Scientist: The target is a winged helix-turn-helix transcriptional regulator from Streptomyces, possibly just one domain: MIRMDVAQPPWRRIAAALEQRIADGTYASGSRLPGTVPLSVEFGVAPSTVAKAVQDLKRRGLVTASPGWGTFVV

The starting binder is a nanobody, numbered sequentially along its chain: QVQLVESGGGLVQAGGSLRLSCAASGFTSPPKYSAWYRQAPGKEREWVAAINRNQDNKKYADSVKGRFTISRDNAKNTVYLQMNSLKPEDTAVYYCYVLDYRLYWGQGTQVTVSA

Predicted starting complex, target first:
Amino acid sequence: MIRMDVAQPPWRRIAAALEQRIADGTYASGSRLPGTVPLSVEFGVAPSTVAKAVQDLKRRGLVTASPGWGTFVV
Amino acid sequence: QVQLVESGGGLVQAGGSLRLSCAASGFTSPPKYSAWYRQAPGKEREWVAAINRNQDNKKYADSVKGRFTISRDNAKNTVYLQMNSLKPEDTAVYYCYVLDYRLYWGQGTQVTVSA
Repeated sequence: MIRMDVAQPPWRRIAAALEQRIADGTYASGSRLPGTVPLSVEFGVAPSTVAKAVQDLKRRGLVTASPGWGTFVV
Repeated sequence: QVQLVESGGGLVQAGGSLRLSCAASGFTSPPKYSAWYRQAPGKEREWVAAINRNQDNKKYADSVKGRFTISRDNAKNTVYLQMNSLKPEDTAVYYCYVLDYRLYWGQGTQVTVSA
């Protein structure tokens, strides 16, 4: 009997990685996340894929947008 | 040392209500971020609701808005999920989740909503 999870879209793996960094303090509360371009280089994906991961974090209340200033850890 | 213990699950008819509790122990202060997730048989675990330490930021999945309310009692270090107007599609194992230095999960509590 094999339990196989469905392959996750890349944005979910990126969201999970960023969430872990928020939890362990790599990204402190109140600090600004790296931009989508630097993160896209790190993860080897298109910037739109990073943007989708960040949008999921916003939806779940883990980060918040500050117009003109970036995305901040809550 | 850290433990999250869910309670309040059970069997209820559609239209009914249940209140889930998640008692957190081993934390020196109320957790920064607490949430409920759920997993129905054969489906991926999905995020349901979240609340921050100060209770001034509550978030809900679209599928539960208006029916579920998350709250917390920081003196008891307990997070609640009040589930009203329950539907069969709410049937799942509900997991407590805490983000505070590490990611913590409870063992889950079964909620079953019969038609």

Colleague: All structures and binding outcomes here are computer predictions, not measurements.

Scientist: Could the binder changes p.Asp100Asn, p.Tyr101Phe and p.Leu103Phe, together in CDR3, weaken the interaction with the target?

Colleague: Yes, they likely weaken it. In the parent, all three positions lie by target Ala23, and Tyr101 makes backbone hydrogen bonds with target Ala23 and Asp24. The mutant has no reliable pose, so the responsible change is unclear.

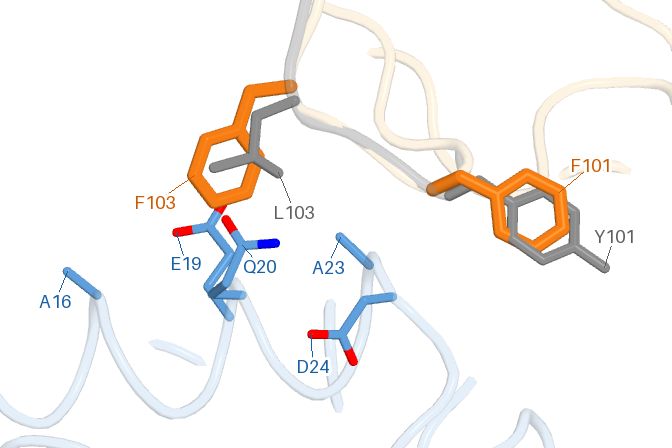
Changes p.Leu103Phe and p.Tyr101Phe near target Glu19, Ala23 and Asp24, with old side chains gray, new ones orange and target residues blue. Throughout, dashed lines are the polar contacts of just the one model drawn; the description keeps to bonds found in a majority of the models.

Scientist: Is binding preserved with p.Leu99Met, also in CDR3?

Colleague: Preserved and improved, the predictions say. Leucine rests against target Glu19, Ile22 and Ala23. Methionine keeps those contacts and reaches target Leu62, probably because its longer, flexible chain fills more of this hydrophobic patch. This becomes the parent.

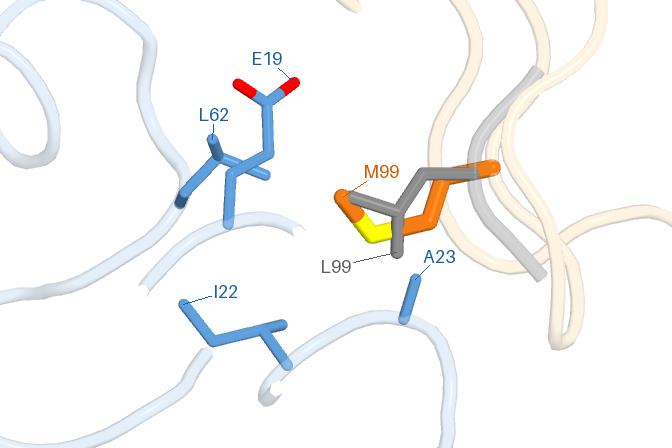
Change p.Leu99Met beside target Glu19, Ile22, Ala23 and Leu62.

Scientist: True or false: p.Tyr33Leu, in CDR1, makes this a weaker binder.

Colleague: True, it's predicted to be much weaker. Tyrosine hydrogen-bonds to the backbone of target Arg60 and lies against that residue and target Leu62. Leucine has no hydroxyl for that bond, and no dependable pose emerges.

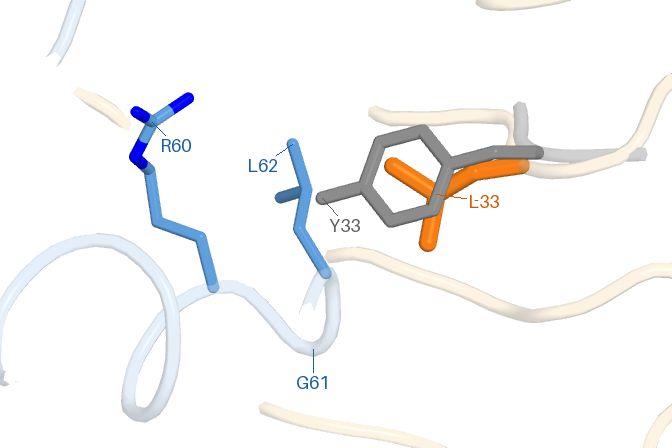
Change p.Tyr33Leu beside target Arg60, Gly61 and Leu62.

Scientist: Where does p.Tyr33Leu plus p.Asn57Glu belong: stronger, weaker or no change?

Colleague: Much weaker, by prediction. The binder's Asn57, in CDR2, only grazes target Gly61 and Val74. Glutamate there doesn't rescue the leucine mutant, whose placement remains uncertain.

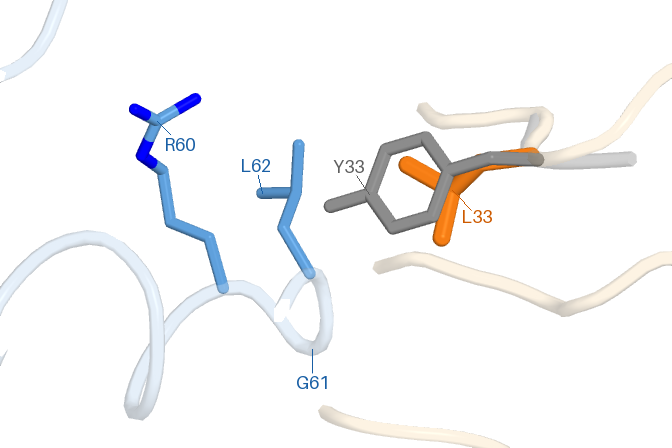
Change p.Tyr33Leu with target Arg60, Gly61 and Leu62.

Scientist: Does combining p.Tyr33Leu, p.Gln55Gly and p.Arg102Gly reduce affinity?

Colleague: Yes, predicted affinity falls sharply. Leu33 retains target Leu62 but loses target Arg60. In CDR3, Gly102 gains a backbone hydrogen bond to target Ala23 while Tyr101 loses its own. Position 55 makes no lasting contact either way. Losing the tyrosine at 33 may be enough to explain the drop.

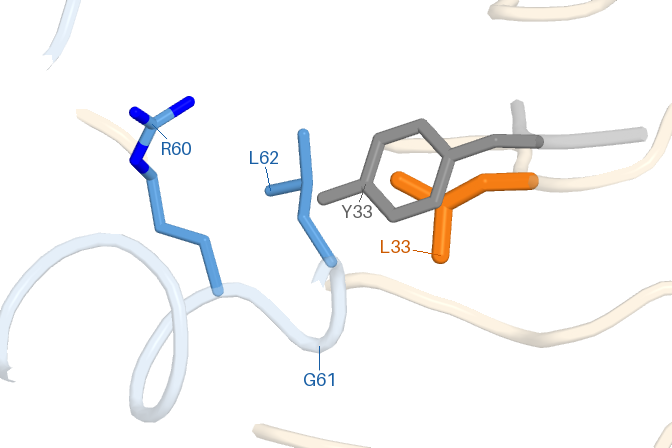
Change p.Tyr33Leu near target Arg60, Gly61 and Leu62.

Scientist: Could p.Lys59Tyr, in CDR2, weaken the interaction?

Colleague: Unlikely; it should stay similar. Lysine sits against target Gly61, and the ring adds contact with target Arg60, while the binder's Leu103 loses contact with target Glu19. The lysine's charge seems dispensable, but the parent stays.

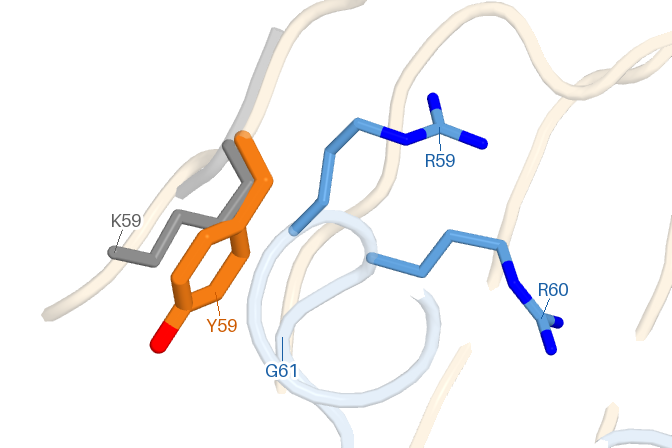
Change p.Lys59Tyr beside target Arg59, Arg60 and Gly61.

Scientist: Does binding survive p.Ala50Thr, in the same loop?

Colleague: Yes, it's essentially preserved in the model. Alanine just brushes target Arg60, whereas threonine hydrogen-bonds to its backbone. The new bond may only repay the cost of taking a hydroxyl out of water. Alanine stays.

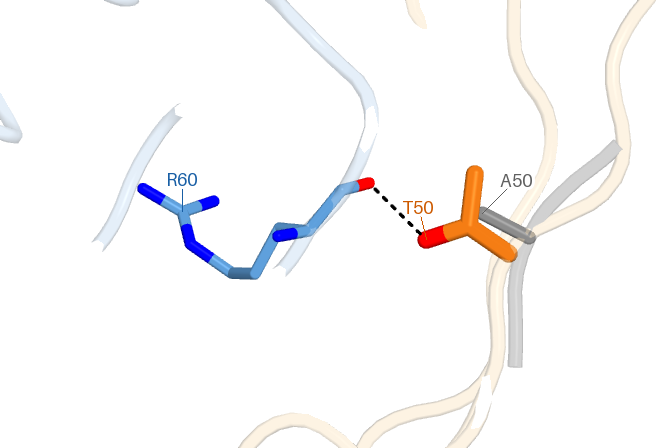
Change p.Ala50Thr next to target Arg60.

Scientist: True or false: p.Tyr33Asp weakens the binder.

Colleague: True, the predicted loss is large, with no trustworthy pose. An acid near target Arg60 sounds attractive, but tyrosine bonds to that residue's backbone and covers target Leu62. Short, charged aspartate probably does neither job.

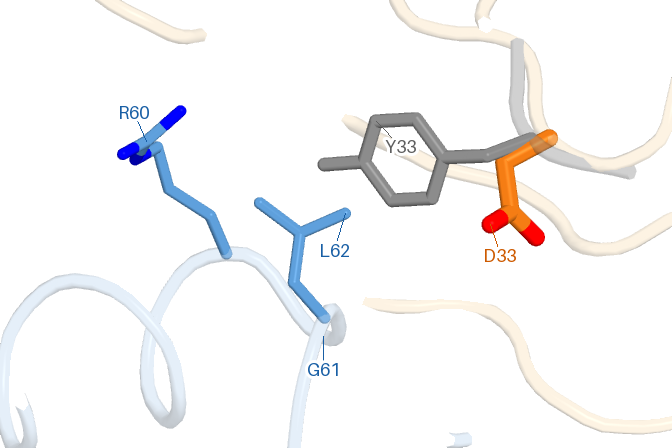
Change p.Tyr33Asp laid onto the parent's pose, with target Arg60, Gly61 and Leu62.

Scientist: How would you sort p.Lys32Arg, p.Lys58Thr and p.Arg102Gly together: stronger, weaker or unchanged?

Colleague: A stronger binder, as modelled. In CDR1, Lys32 hydrogen-bonds to the backbone of target Ile22. Arginine, with more hydrogen-bond donors, keeps that bond, adds one to the backbone of target Val74 and leans on target Ser29. Gly102 bonds backbone to backbone with target Ala23, where arginine had no stable contact. Position 58 stays off the interface. Credit can't be divided, and all three enter the parent.

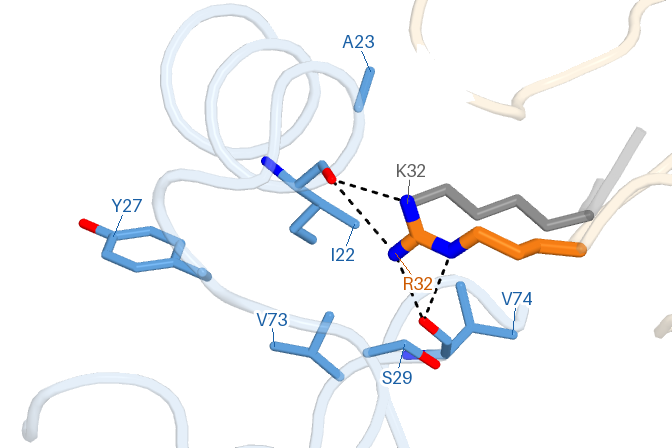
Change p.Lys32Arg among target Ile22, Ser29 and Val74.

Scientist: On this parent, does p.Tyr33Leu reduce affinity?

Colleague: No, predicted affinity seems steady. Leucine still forfeits the bond to target Arg60, but stays against target Gly61 and Leu62. Perhaps Arg32 and Gly102 now hold the loops well enough for hydrophobic packing to suffice. The same change can evidently fare differently in another background. Tyr33 stays.

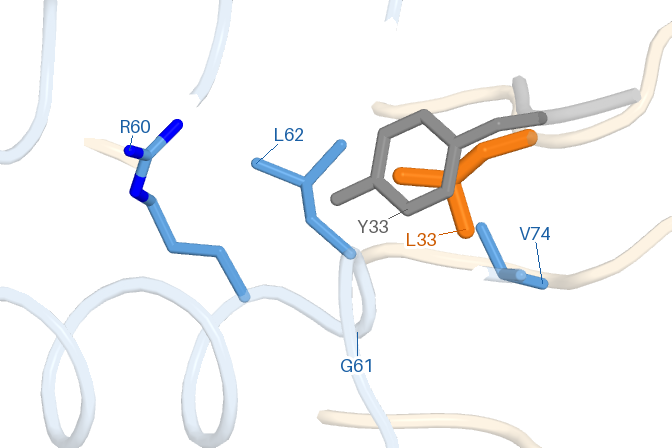
Change p.Tyr33Leu with target Arg60, Gly61, Leu62 and Val74.

Scientist: Could p.Asn57Glu with p.Leu103Ile weaken the interaction?

Colleague: Unlikely; the pair should strengthen it. Position 57 only skims target Thr64 before and after, and isoleucine rests on target Ala23 as leucine does. The contacts don't explain the gain. Both changes join the parent.

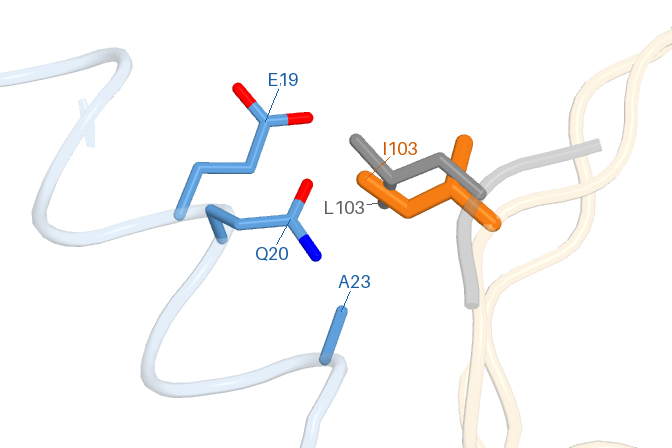
Change p.Leu103Ile beside target Glu19, Gln20 and Ala23.

Scientist: Is binding preserved in the p.Tyr33Gly mutant?

Colleague: No, it's expected to drop greatly. Glycine gives up all the ring's contacts with target Arg60, Gly61 and Leu62. The binder's Asn52 and Arg53 find hydrogen bonds to target Gly61 and Ser29, respectively, but these apparently can't replace the missing bulk.

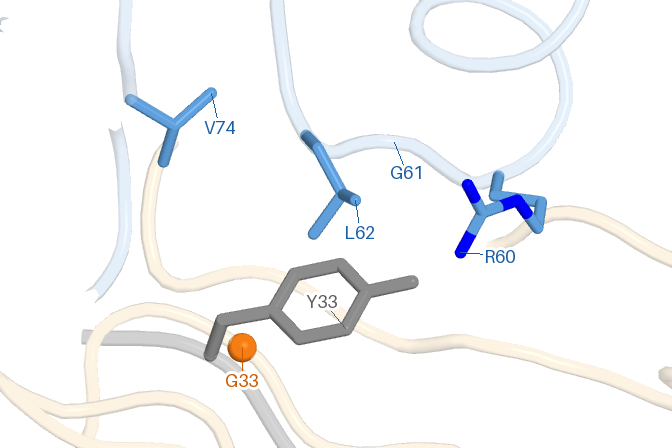
Change p.Tyr33Gly near target Arg60, Gly61, Leu62 and Val74.

Scientist: True or false: p.Tyr33Lys with p.Ala50Gly makes a weaker binder.

Colleague: True, far weaker in the prediction, with no settled pose. Both positions face target Arg60 in the parent. Lysine could put like charges together, and glycine removes a methyl group, but their effects can't be separated.

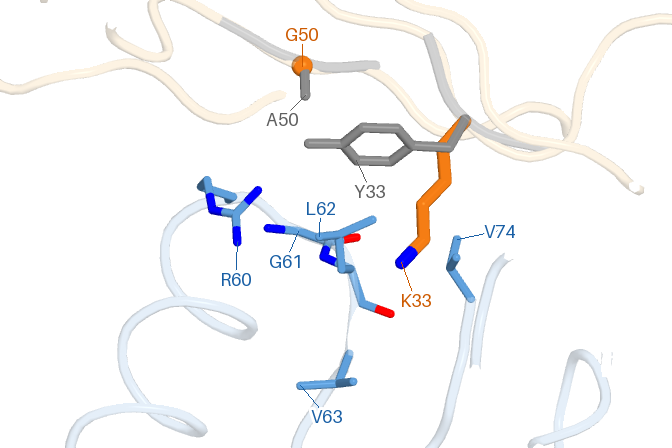
Changes p.Tyr33Lys and p.Ala50Gly laid onto the parent's pose, near target Arg60, Gly61 and Leu62.

Scientist: Which bin takes p.Ala50Asp: stronger, weaker or no change?

Colleague: Weaker, by a wide predicted margin. Like alanine, aspartate makes only glancing contact with target Arg60, now also with target Gly61, and it forms no salt bridge. Since threonine is tolerated on an earlier parent, I suspect the cost is a partly buried, unpaired charge.

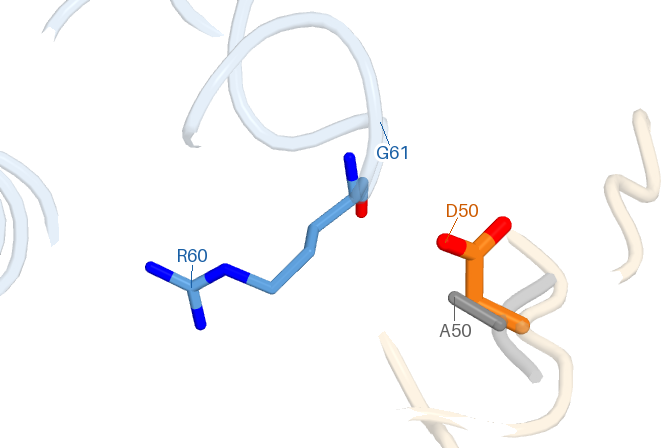
Change p.Ala50Asp next to target Arg60 and Gly61.

Scientist: Does p.Gly102Tyr lower affinity?

Colleague: Yes, computed affinity decreases. The backbone hydrogen bond to target Ala23 disappears, and the tyrosine hardly meets that residue. Arginine here lacks the bond too, suggesting that glycine permits a backbone shape or close approach that large residues hinder.

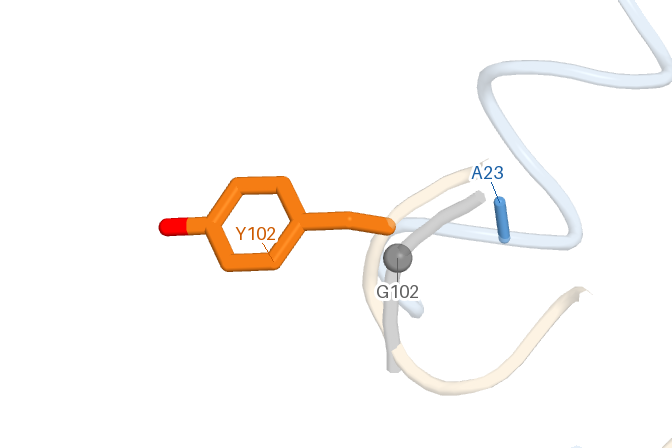
Change p.Gly102Tyr beside target Ala23.

Scientist: Could p.Tyr33Trp weaken the interaction?

Colleague: Yes, it's predicted to, though less than glycine there. Tryptophan keeps the backbone bond to target Arg60 and the packing against target Arg60 and Leu62, but loses target Gly61. The larger ring probably fits less well, so that bond alone isn't enough.

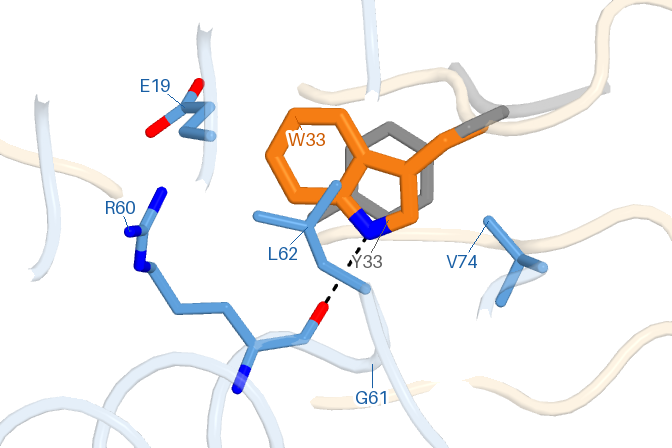
Change p.Tyr33Trp among target Arg60, Gly61, Leu62 and Val74.

Scientist: Is binding maintained with p.Arg32Ile, p.Tyr97Arg and p.Tyr101Trp?

Colleague: No, predicted binding is greatly reduced, and the pose is unresolved. Isoleucine can't make Arg32's bonds to the backbone of target Ile22 and Val74. The mutant also replaces Tyr97, which hydrogen-bonds to target Glu19, and enlarges Tyr101, now only loosely touching target Ala23 and Asp24. Any of these could contribute.

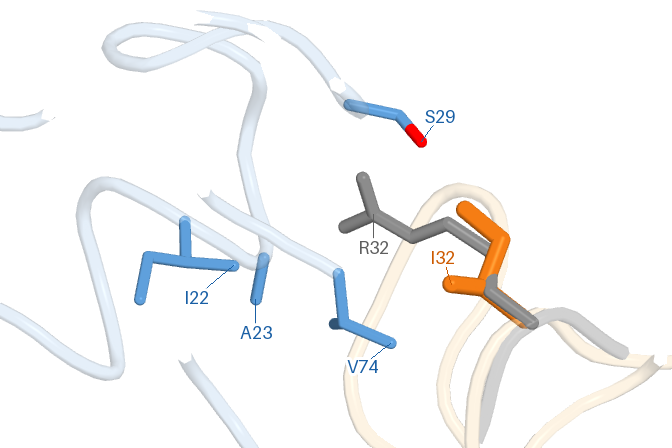
Change p.Arg32Ile laid onto the parent's pose, near target Ile22, Ser29 and Val74.

Scientist: True or false: p.Arg32Asn, p.Tyr33Gln and p.Asn52Met together weaken the binder.

Colleague: True, severely so in the model, which finds no convincing pose. Asparagine lacks Arg32's reach, glutamine lacks Tyr33's ring, and methionine replaces the Asn52 that lies against target Val74. Losing both CDR1 side chains is a plausible cause, though nothing isolates it.

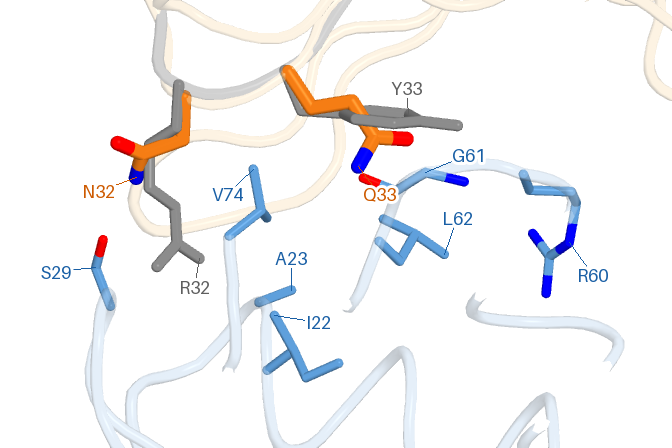
Changes p.Arg32Asn and p.Tyr33Gln laid onto the parent's pose, near target Ile22, Arg60, Leu62 and Val74.

Scientist: Stronger, weaker or unchanged for p.Tyr33Ile, p.Met99Leu and p.Ile103Val?

Colleague: Much weaker, the predictions say. Ile33 touches target Val74 instead of target Arg60, Gly61 and Leu62. Leu99 loses target Glu19, and Val103 scarcely reaches target Ala23. All three side chains are shorter, so the packing probably loosens in several places.

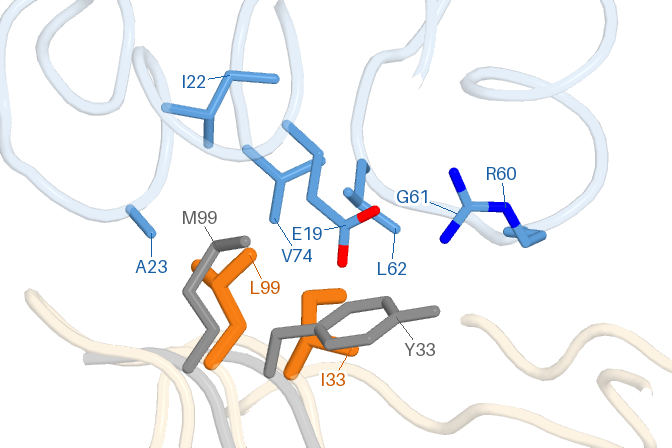
Changes p.Met99Leu and p.Tyr33Ile near target Glu19, Ile22, Ala23, Arg60, Leu62 and Val74.

Scientist: Which design is best overall?

Colleague: The parent carrying p.Lys32Arg, p.Asn57Glu, p.Lys58Thr, p.Leu99Met, p.Arg102Gly and p.Leu103Ile. It's predicted to bind far better than the start, with a confidently modelled interface.

Its sequence is: QVQLVESGGGLVQAGGSLRLSCAASGFTSPPRYSAWYRQAPGKEREWVAAINRNQDETKYADSVKGRFTISRDNAKNTVYLQMNSLKPEDTAVYYCYVMDYGIYWGQGTQVTVSA

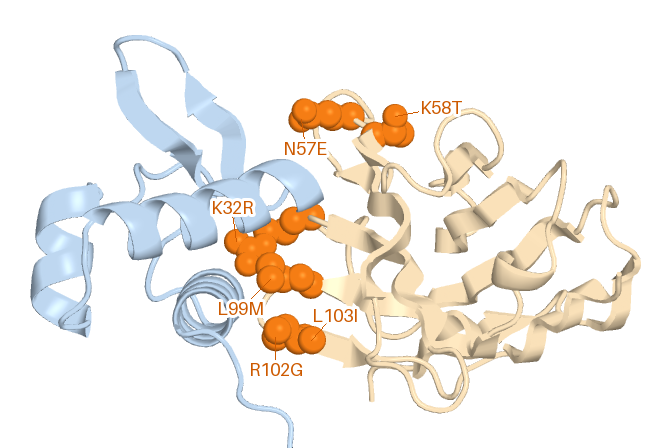
The final complex, with the target pale blue, the binder pale orange and side chains that differ from the start as orange spheres.

Scientist: So what does this target want from a binder?

Colleague: The predictions favor close packing combined with hydrogen bonds to the target's backbone. Against the target helix bearing Glu19, Ile22 and Ala23, they favor flexible, hydrophobic methionine at binder position 99, glycine at 102 for the backbone bond, and an aliphatic residue such as isoleucine at 103. At binder position 33, tyrosine is the most dependable choice, bonding to target Arg60 and covering target Gly61 and Leu62; leucine matches it in only one background. At 32, the best design has a long hydrogen-bond donor, arginine, linking target Ile22 and Val74.

The binder's Tyr37 and Trp47 also hold target Arg60, its Glu44 pairs with target Arg12, and its Tyr97 bonds to target Glu19, though none is changed alone. Binder position 59 accepts lysine or tyrosine, and 50 accepts alanine or threonine.

The predictions argue against tiny, charged or oversized residues at 33, aspartate at 50 and bulk at 102. An acid placed near target Arg60 doesn't necessarily pair with it, and an extra hydrogen bond doesn't necessarily improve predicted binding.